Shaping a nanobody against an acidic helical surface

The nanobody covers a mostly helical, strongly acidic surface of a DUF2277 domain-containing protein from Ilumatobacter sp. Glutamates dominate this patch, with a few arginines and uncharged residues among them. Every structure and outcome described here comes from computational prediction, and none has been measured.

Target sequence: MCRNITTLRGLEPAATDEEIEAGARQYVRKITGVQKTSAATEEAFERAVAEITEITTRVIGELPPRKQPPRTEPPLRRLARR

Starting nanobody: QVQLVESGGGLVRTGGSLRLSCAASGSSFDIALAKWYRQAPGLQREWIATIFSSGFTRYASSVEGRFTGSRENEETVYLYLNNLEPEDTAVYYCEVLIRANWRYYWGQGTQVTVSS

Backbone model:
């Protein structure tokens, strides 16, 4: 599922590290086929997630502001309201 | 120029605790992302934790439940090491991403030695 990969730029309040990391994690899971890490895969997997999170955070900050917020919100934000 | 200083290492007995710190100095800088690594003698460097700007932290499975990452502020992060064992003996390093210029910096490392 790509549920955590949603438009984050322009959210009010701004996307959190956890929301960005959740999308990065879902991406890495999808492309590697690793659902649950093992001792052999954990370090490489978690490094990839952190670096993608960092790159994503940077690009969101460098792009111009959106004129309107995204039409949807990330799942973690929706869950936090419950 | 950004300078990174790790501190808080030392000698501690098995079961003991330490607090490591990693601070950016030289000017006011915002740490976007901090990663903690360790390297034991004769072994490859091992990632152990990532601390995000909010304080949200991910851990390697080898240390989850025993180590806690946190932020004091924009320039300083901590790693609390609890229930230490001799296998935790290593030089601990932080690597930080500085928001102002989006560059990574490494600290010099701080030695942690756990005696039985």
């Amino acid at each position: 599922m790509c549920r955590n990969i949603t438009t984050l730029r322009g959210l009010e309040p701004a996307a959190t590290d956890e929301e960005i990391e959740a999308g990065a994690r879902q991406y890495v899971r999808k492309i590697t086929g690793v659902q649950k890490t093992s001792a052999a895969t954990e370090e490489a997997f978690e490094r990839a997630v952190a670096e993608i999170t960092e790159i994503t955070t940077r690009v969101i900050g460098e792009l111009p502001p959106r004129k309107q917020p995204p039409r949807t919100e990330p799942p973690l934000r929706r869950l936090a309201r419950r | 120029q950004v300078q990174l200083v790790e501190s808080g290492g030392g000698l501690v007995r098995t079961g003991g605790s330490l607090r490591l710190s990693c601070a950016a100095s030289g000017s006011s800088f915002d740490i976007a992302l901090a990663k903690w690594y360790r390297q034991a003698p004769g072994l490859q460097r091992e990632w152990i934790a990532t601390i995000f700007s909010s304080g949200f932290t991910r851990y390697a499975s080898s240390v989850e439940g025993r180590f806690t990452g946190s932020r004091e502020n924009e320039e300083t992060v901590y790693l609390y090491l609890n229930n230490l064992e001799p296998e935790d003996t290593a030089v601990y390093y932080c690597e930080v991403l500085i928001r102002a210029n989006w560059r990574y910096y490494w600290g010099q490392g701080t030695q942690v030695t756990v005696s039985s």

Residues are numbered sequentially along each chain, not by an antibody scheme. In the starting model, the binder's CDR2 loop rests Phe52 against target Thr53 and Phe56 against Glu18 and Glu21. Binder Arg58 forms a salt bridge with Glu21, close to the like charge of target Arg25. In CDR1, Leu33 touches target Glu54 and Lys35 pairs with Glu51, while framework Trp47 lies against target Glu43 and Glu46. This design is the current lead, and each variant is built on and compared with the lead of its time.

What happens when the binder takes F52E and Y104Q?

Result: The predicted effect is negative. Binder Phe52 lies against target Thr53 and Tyr104 only grazes Glu51, whereas the variant cannot be placed reliably. Trading a ring for a negative charge on an acidic surface is a plausible cause, though the two mutations are not separated.

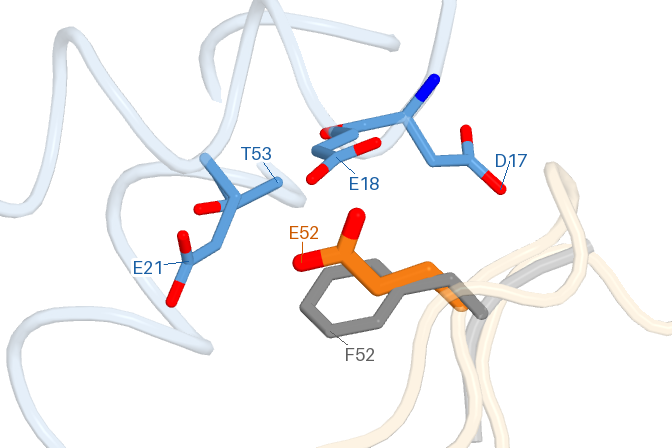
F52E laid onto the earlier pose near target Asp17, Glu21 and Thr53, with the old side chain gray, the new one orange and target residues blue. Here and below, any dashes link polar atoms that lie close in one sampled model; the text counts only contacts that most of the models share.

How does the combination of F52W, R58K and L97I fare?

Result: It is predicted to be harmful, and no dependable pose emerges. Tryptophan may be too bulky beside target Thr53, and the shorter lysine may not reproduce the arginine's bridge to Glu21. Binder Leu97 has no steady contact to lose.

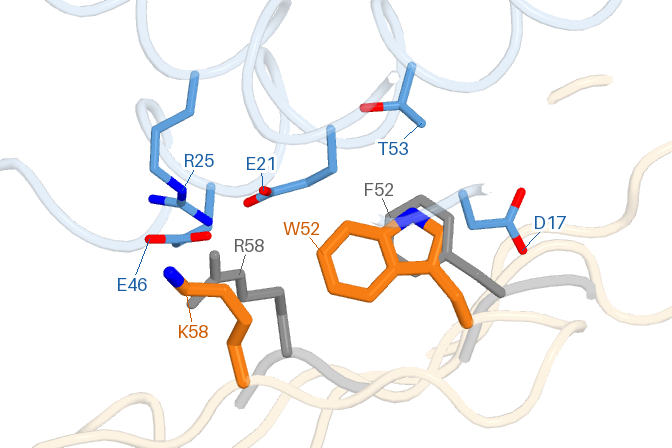
F52W and R58K near target Glu21, Arg25, Glu46 and Thr53.

What do F56D and R58P do together?

Result: Their predicted effect is negative, with the binder's position left uncertain. Aspartate puts an acid where a ring meets target Glu18 and Glu21, and proline removes the positive partner of Glu21 while restricting the backbone. Either could account for the loss.

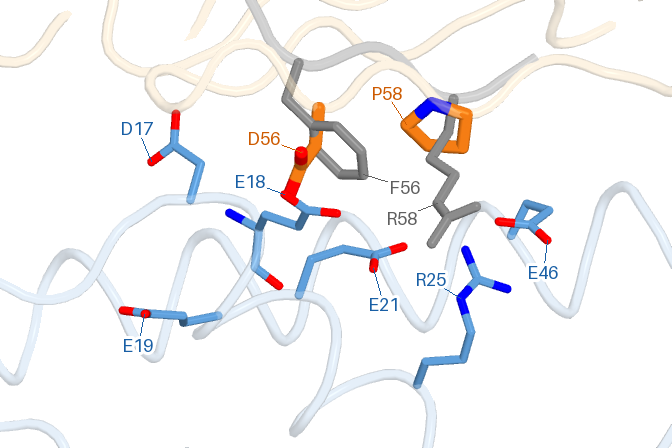
F56D and R58P laid onto the earlier pose near target Glu18, Glu21 and Arg25.

What follows from S53R with Y59D?

Result: The pair is predicted to be harmless but brings no gain, so it is not kept. Binder Arg53 only brushes target Asp17, as the serine does, and Asp59 gives up the tyrosine's faint touch on Glu42. Both positions appear peripheral in this lead.

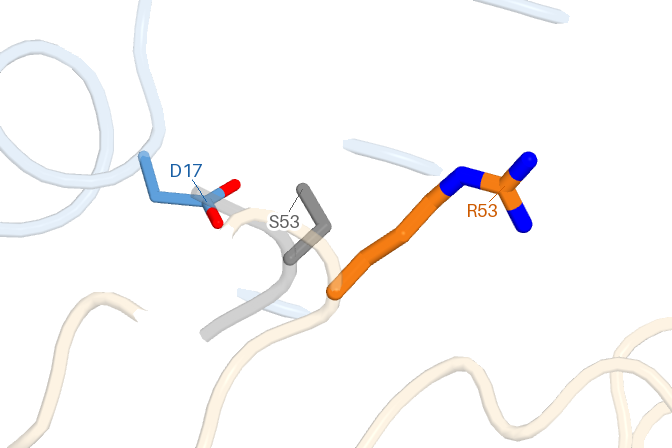
S53R beside target Asp17.

How does the design respond to L33R, R58I and R99N?

Result: These mutations are predicted to be harmful, and the model gives no trustworthy placement. A charged side chain replaces the leucine against target Glu54, and isoleucine cannot maintain the salt bridge to Glu21. Binder Arg99 has no steady contact, making it a less likely cause.

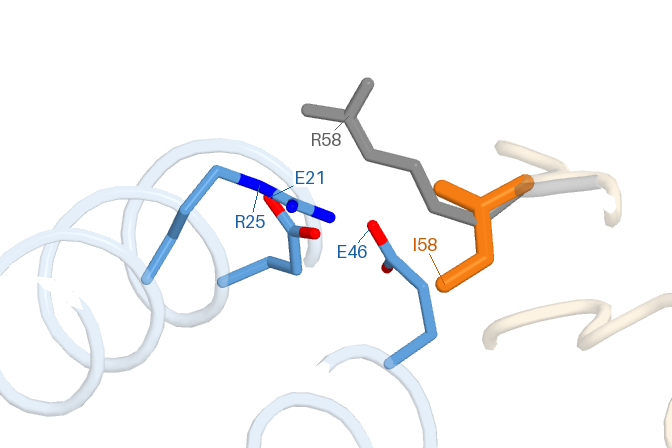
R58I laid onto the earlier pose near target Glu21, Arg25 and Glu46.

What is the effect of Y59R with R99K?

Result: The predicted effect is neutral, and the current lead stands. Binder position 59 again loses its marginal contact with target Glu42 at no apparent cost. Neither arginine nor lysine at 99 engages the target consistently.

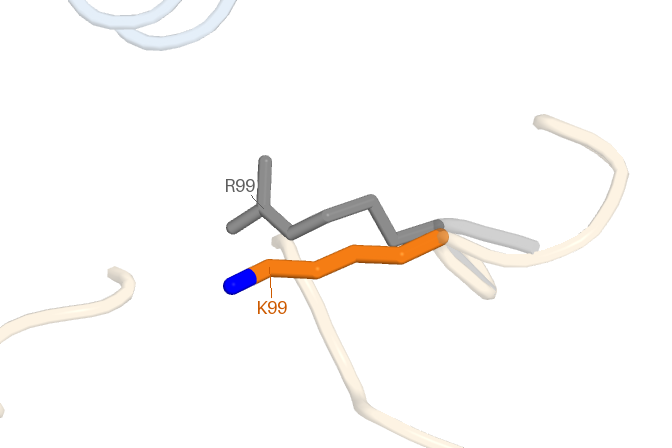
R99K, with the old binder laid onto the new pose and no target residue close enough to draw.

What happens with F52Y and S54N?

Result: They are predicted to be harmless and are not carried forward. Binder Tyr52 keeps the contact with target Thr53, reaches Asp17, Glu21 and Ala50, and hydrogen bonds to Glu21. Asn54 retains a backbone hydrogen bond with Asp17 and also rests against it. Binder Trp47 loses target Glu43, which may offset these additions.

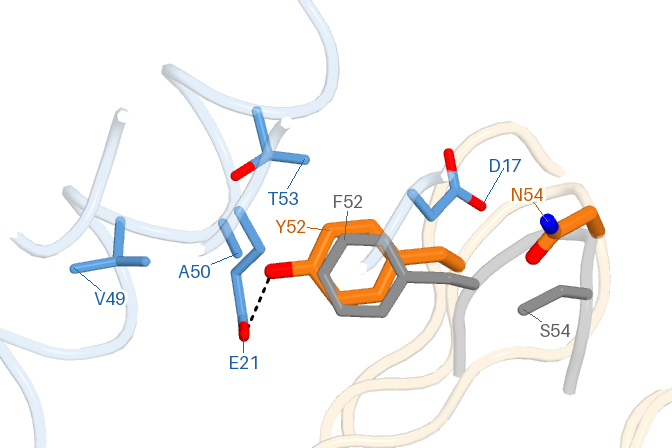
F52Y and S54N near target Asp17, Glu21, Ala50 and Thr53.

How does a variant with K35R, F52E and L97I compare?

Result: The predicted effect is negative, and no clear pose is found. Arginine could in principle preserve the lysine's bridge to target Glu51. Suspicion falls more on F52E, which again replaces the ring against Thr53 with an acid, although it is never tested alone.

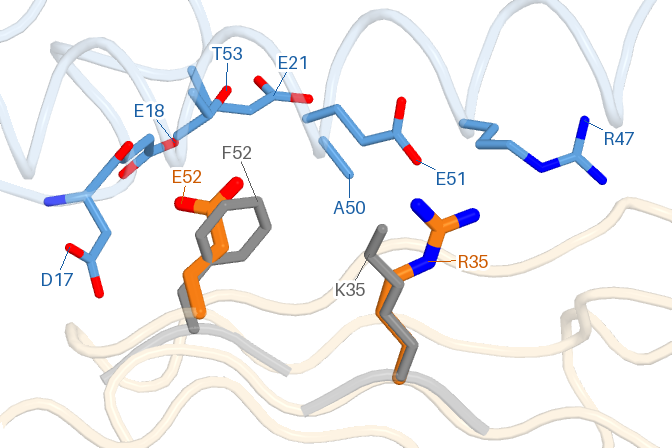
F52E and K35R laid onto the earlier pose near target Glu21, Arg47, Glu51 and Thr53.

What comes of S54T, R58T and Y104A?

Result: This set is predicted to be harmful, leaving the binding arrangement unresolved. Threonine at binder position 58 is short and uncharged, so it cannot form the salt bridge with target Glu21. The added branch at 54, beside Asp17, or the missing ring at 104, near Glu51, may also matter.

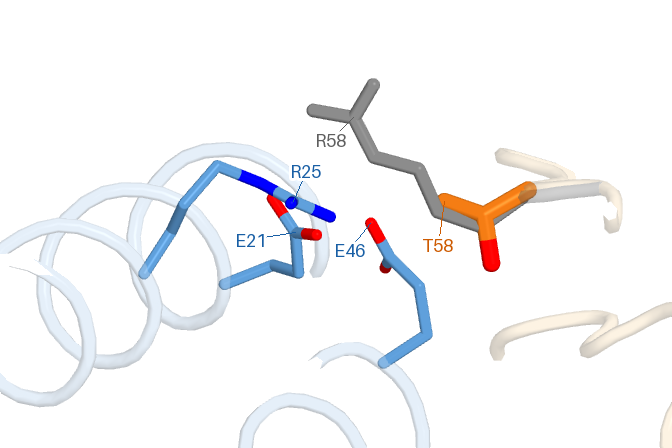
R58T laid onto the earlier pose near target Glu21, Arg25 and Glu46.

What do L33I, F52Y and F56L change?

Result: The predicted effect is neutral, so the starting design remains the current lead. Binder Ile33 keeps target Glu54 and adds Ala50, Tyr52 again hydrogen bonds to Glu21, and Leu56 covers Asp17 and Glu18 instead of Glu18 and Glu21. These conservative mutations seem to rearrange the fit without improving it.

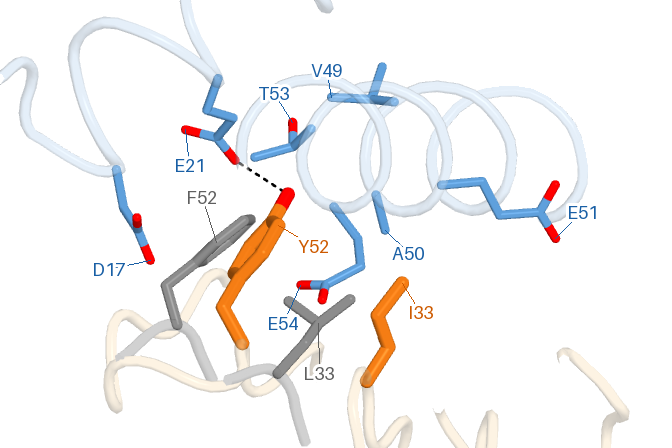
F52Y and L33I near target Glu21, Ala50, Thr53 and Glu54.

How do S54N, F56W and R58K fare together?

Result: They are predicted to be harmful, and the variant has no reliable pose. S54N is tolerated in an earlier variant, which points toward the larger ring beside target Glu18 or the lysine facing Glu21. Every variant replacing binder Arg58 fares worse, suggesting that arginine's reach and broad charged group matter, though other mutations always accompany the change.

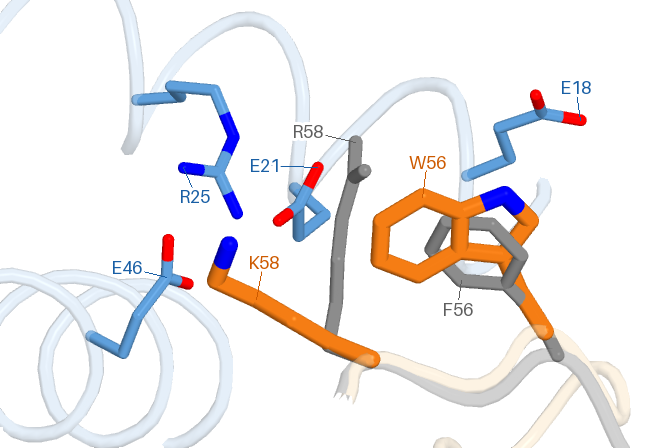
R58K and F56W laid onto the earlier pose near target Glu18, Glu21, Arg25 and Glu46.

What happens when T50L is paired with F52M?

Result: The predicted effect is positive, and this variant becomes the current lead. Binder Thr50 scarcely reaches target Ala50, whereas Leu50 sits against both Ala50 and Glu46. Met52 keeps target Thr53 and extends to Glu21 and Ala50. Alanine's small side chain probably leaves room that leucine and flexible methionine can fill with nonpolar surface, but the credit belongs to the pair.

Elsewhere, binder Tyr37 gains a hydrogen bond to target Glu43, and binder Ser54 and Arg58 settle against Asp17 and Glu46, respectively. Binder Leu33 loses its contact with Glu54.

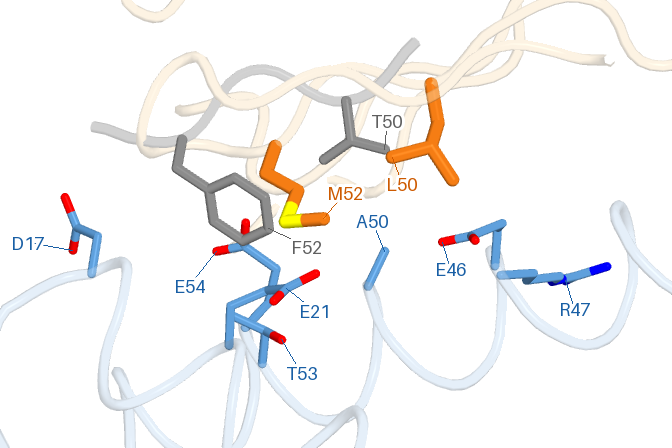
T50L and F52M near target Glu21, Glu46, Ala50 and Thr53.

What follows from A100P and W102Y in CDR3?

Result: The pair is predicted to be harmful. In the current lead, binder Trp102 lies against target Glu54 and Ile55. The smaller tyrosine touches Glu54 and target Arg58, giving up the hydrophobic Ile55. Binder Ser53 also loses its hydrogen bonds to Glu54, and Leu50 loses Glu46. Position 100 has no steady contact before or after, though proline could alter the loop's shape.

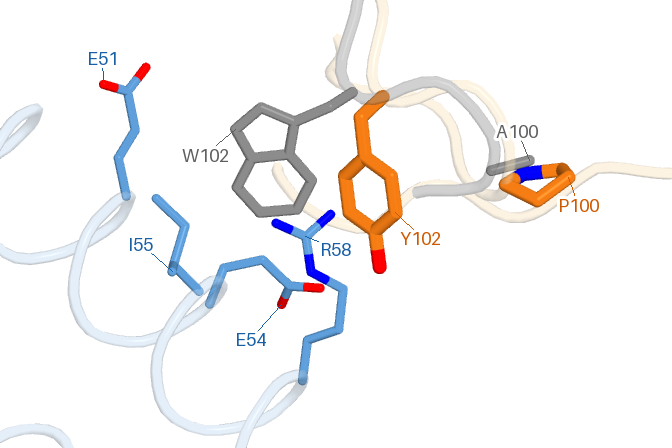
W102Y and A100P with target Glu51, Glu54, Ile55 and Arg58.

How does the design respond to A32G, K35L and Y104F?

Result: The predicted effect is strongly positive, and all three mutations pass into the current lead. Although binder Lys35 pairs with target Glu51 in the starting model, just before this change it sits near the like charge of Arg47. Leu35 instead nestles against that arginine, plausibly replacing repulsion with close packing. Binder Phe104 stays against Glu51 but gives up the tyrosine's hydrogen bond to it and its contact with Arg47. Gly32 only skims target Glu54, which the alanine contacts more fully.

Meanwhile, binder Leu33 gains contacts with Glu51 and Glu54, and Tyr37 moves its hydrogen bond from Glu43 to Arg47. Relief of the charge conflict is an attractive explanation, but no variant isolates it.

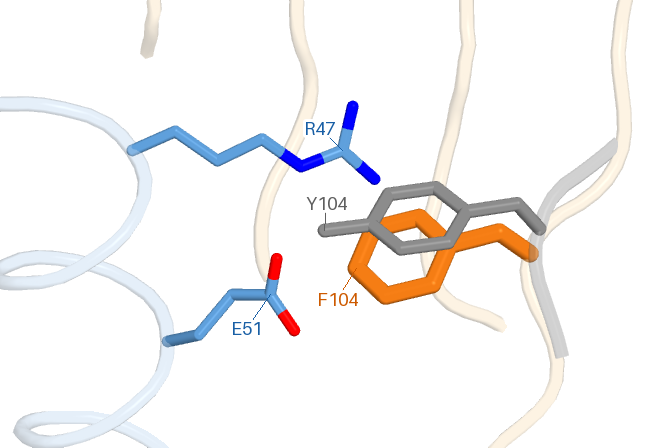
Y104F beside target Arg47 and Glu51.

What is the effect of L33I, S53R and W102Y?

Result: They are predicted to be very harmful. Binder Leu33 touches target Ala50, Glu51 and Glu54, with a backbone hydrogen bond to Glu54, whereas Ile33 keeps only Ala50. Arg53 loses the serine's hydrogen bonds to Glu54, and Tyr102 retains target Arg58 but neither Glu54 nor Ile55. All three positions thus let go of Glu54, which may explain the size of the loss despite some new contacts elsewhere. L33I and S53R are tolerated in earlier variants, so any cost they carry probably depends on their surroundings.

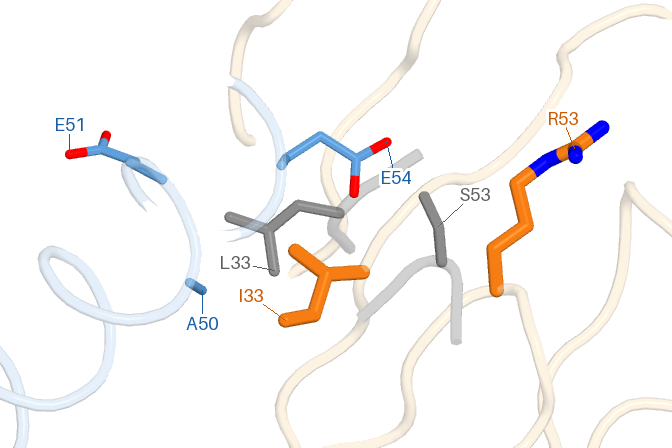
L33I and S53R near target Ala50, Glu51 and Glu54.

What happens with L50E and F56L?

Result: The predicted effect is negative, and the current lead stays. Binder Glu50 still touches target Glu46, but brings a like charge close to it and loses the leucine's contact with Ala50. Leu56 meets the same Asp17, Glu18 and Glu21 as the phenylalanine, so L50E is the likelier cause.

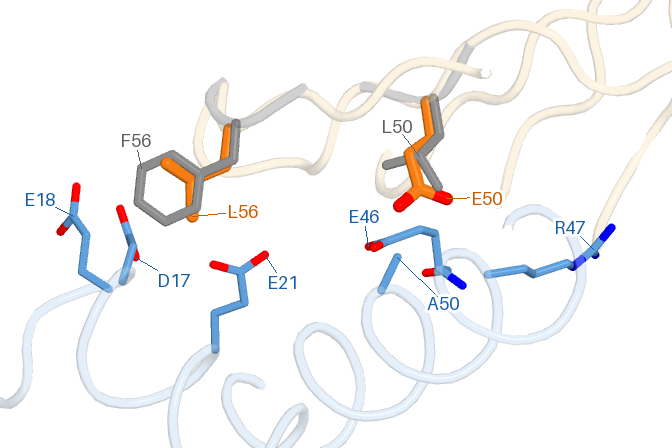
L50E and F56L near target Asp17, Glu18, Glu21, Glu46 and Ala50.

The best design overall carries A32G, K35L, T50L, F52M and Y104F. It is predicted to be far better than the start, and its interface is modelled with moderate confidence.

Final nanobody: QVQLVESGGGLVRTGGSLRLSCAASGSSFDIGLALWYRQAPGLQREWIALIMSSGFTRYASSVEGRFTGSRENEETVYLYLNNLEPEDTAVYYCEVLIRANWRFYWGQGTQVTVSS

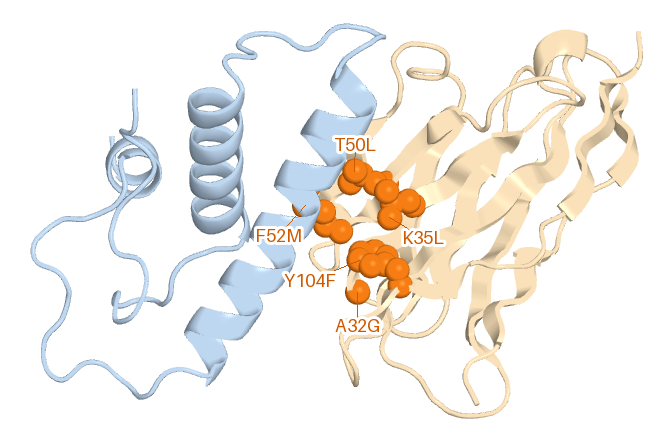
The whole final complex, with the target pale blue, the binder pale orange and side chains that differ from the start as orange spheres.

Despite this target's acidity, the predictions favor a largely nonpolar binding face with a few well-placed charges. Binder Leu33, Leu50 and Met52 gather around target Ala50, and an uncharged Leu35 meets target Arg47, which also hydrogen bonds to binder Tyr37 and forms a salt bridge with binder Glu95. Aromatic side chains at binder positions 47, 56, 102 and 104 lie against the target's glutamates, with Trp102 also reaching Ile55.

Among polar contacts, the predictions favor keeping binder Arg58 bridged to target Glu21 and Glu46, a small hydrogen-bonding Ser53 at Glu54, and Ser61 bonded to Glu42. Binder positions 59 and 99 appear more forgiving. Although mutations always come in groups here, the predictions argue against acids at binder positions 50, 52 and 56, against replacing binder Arg58 or shrinking Trp102, and against combinations that release target Glu54.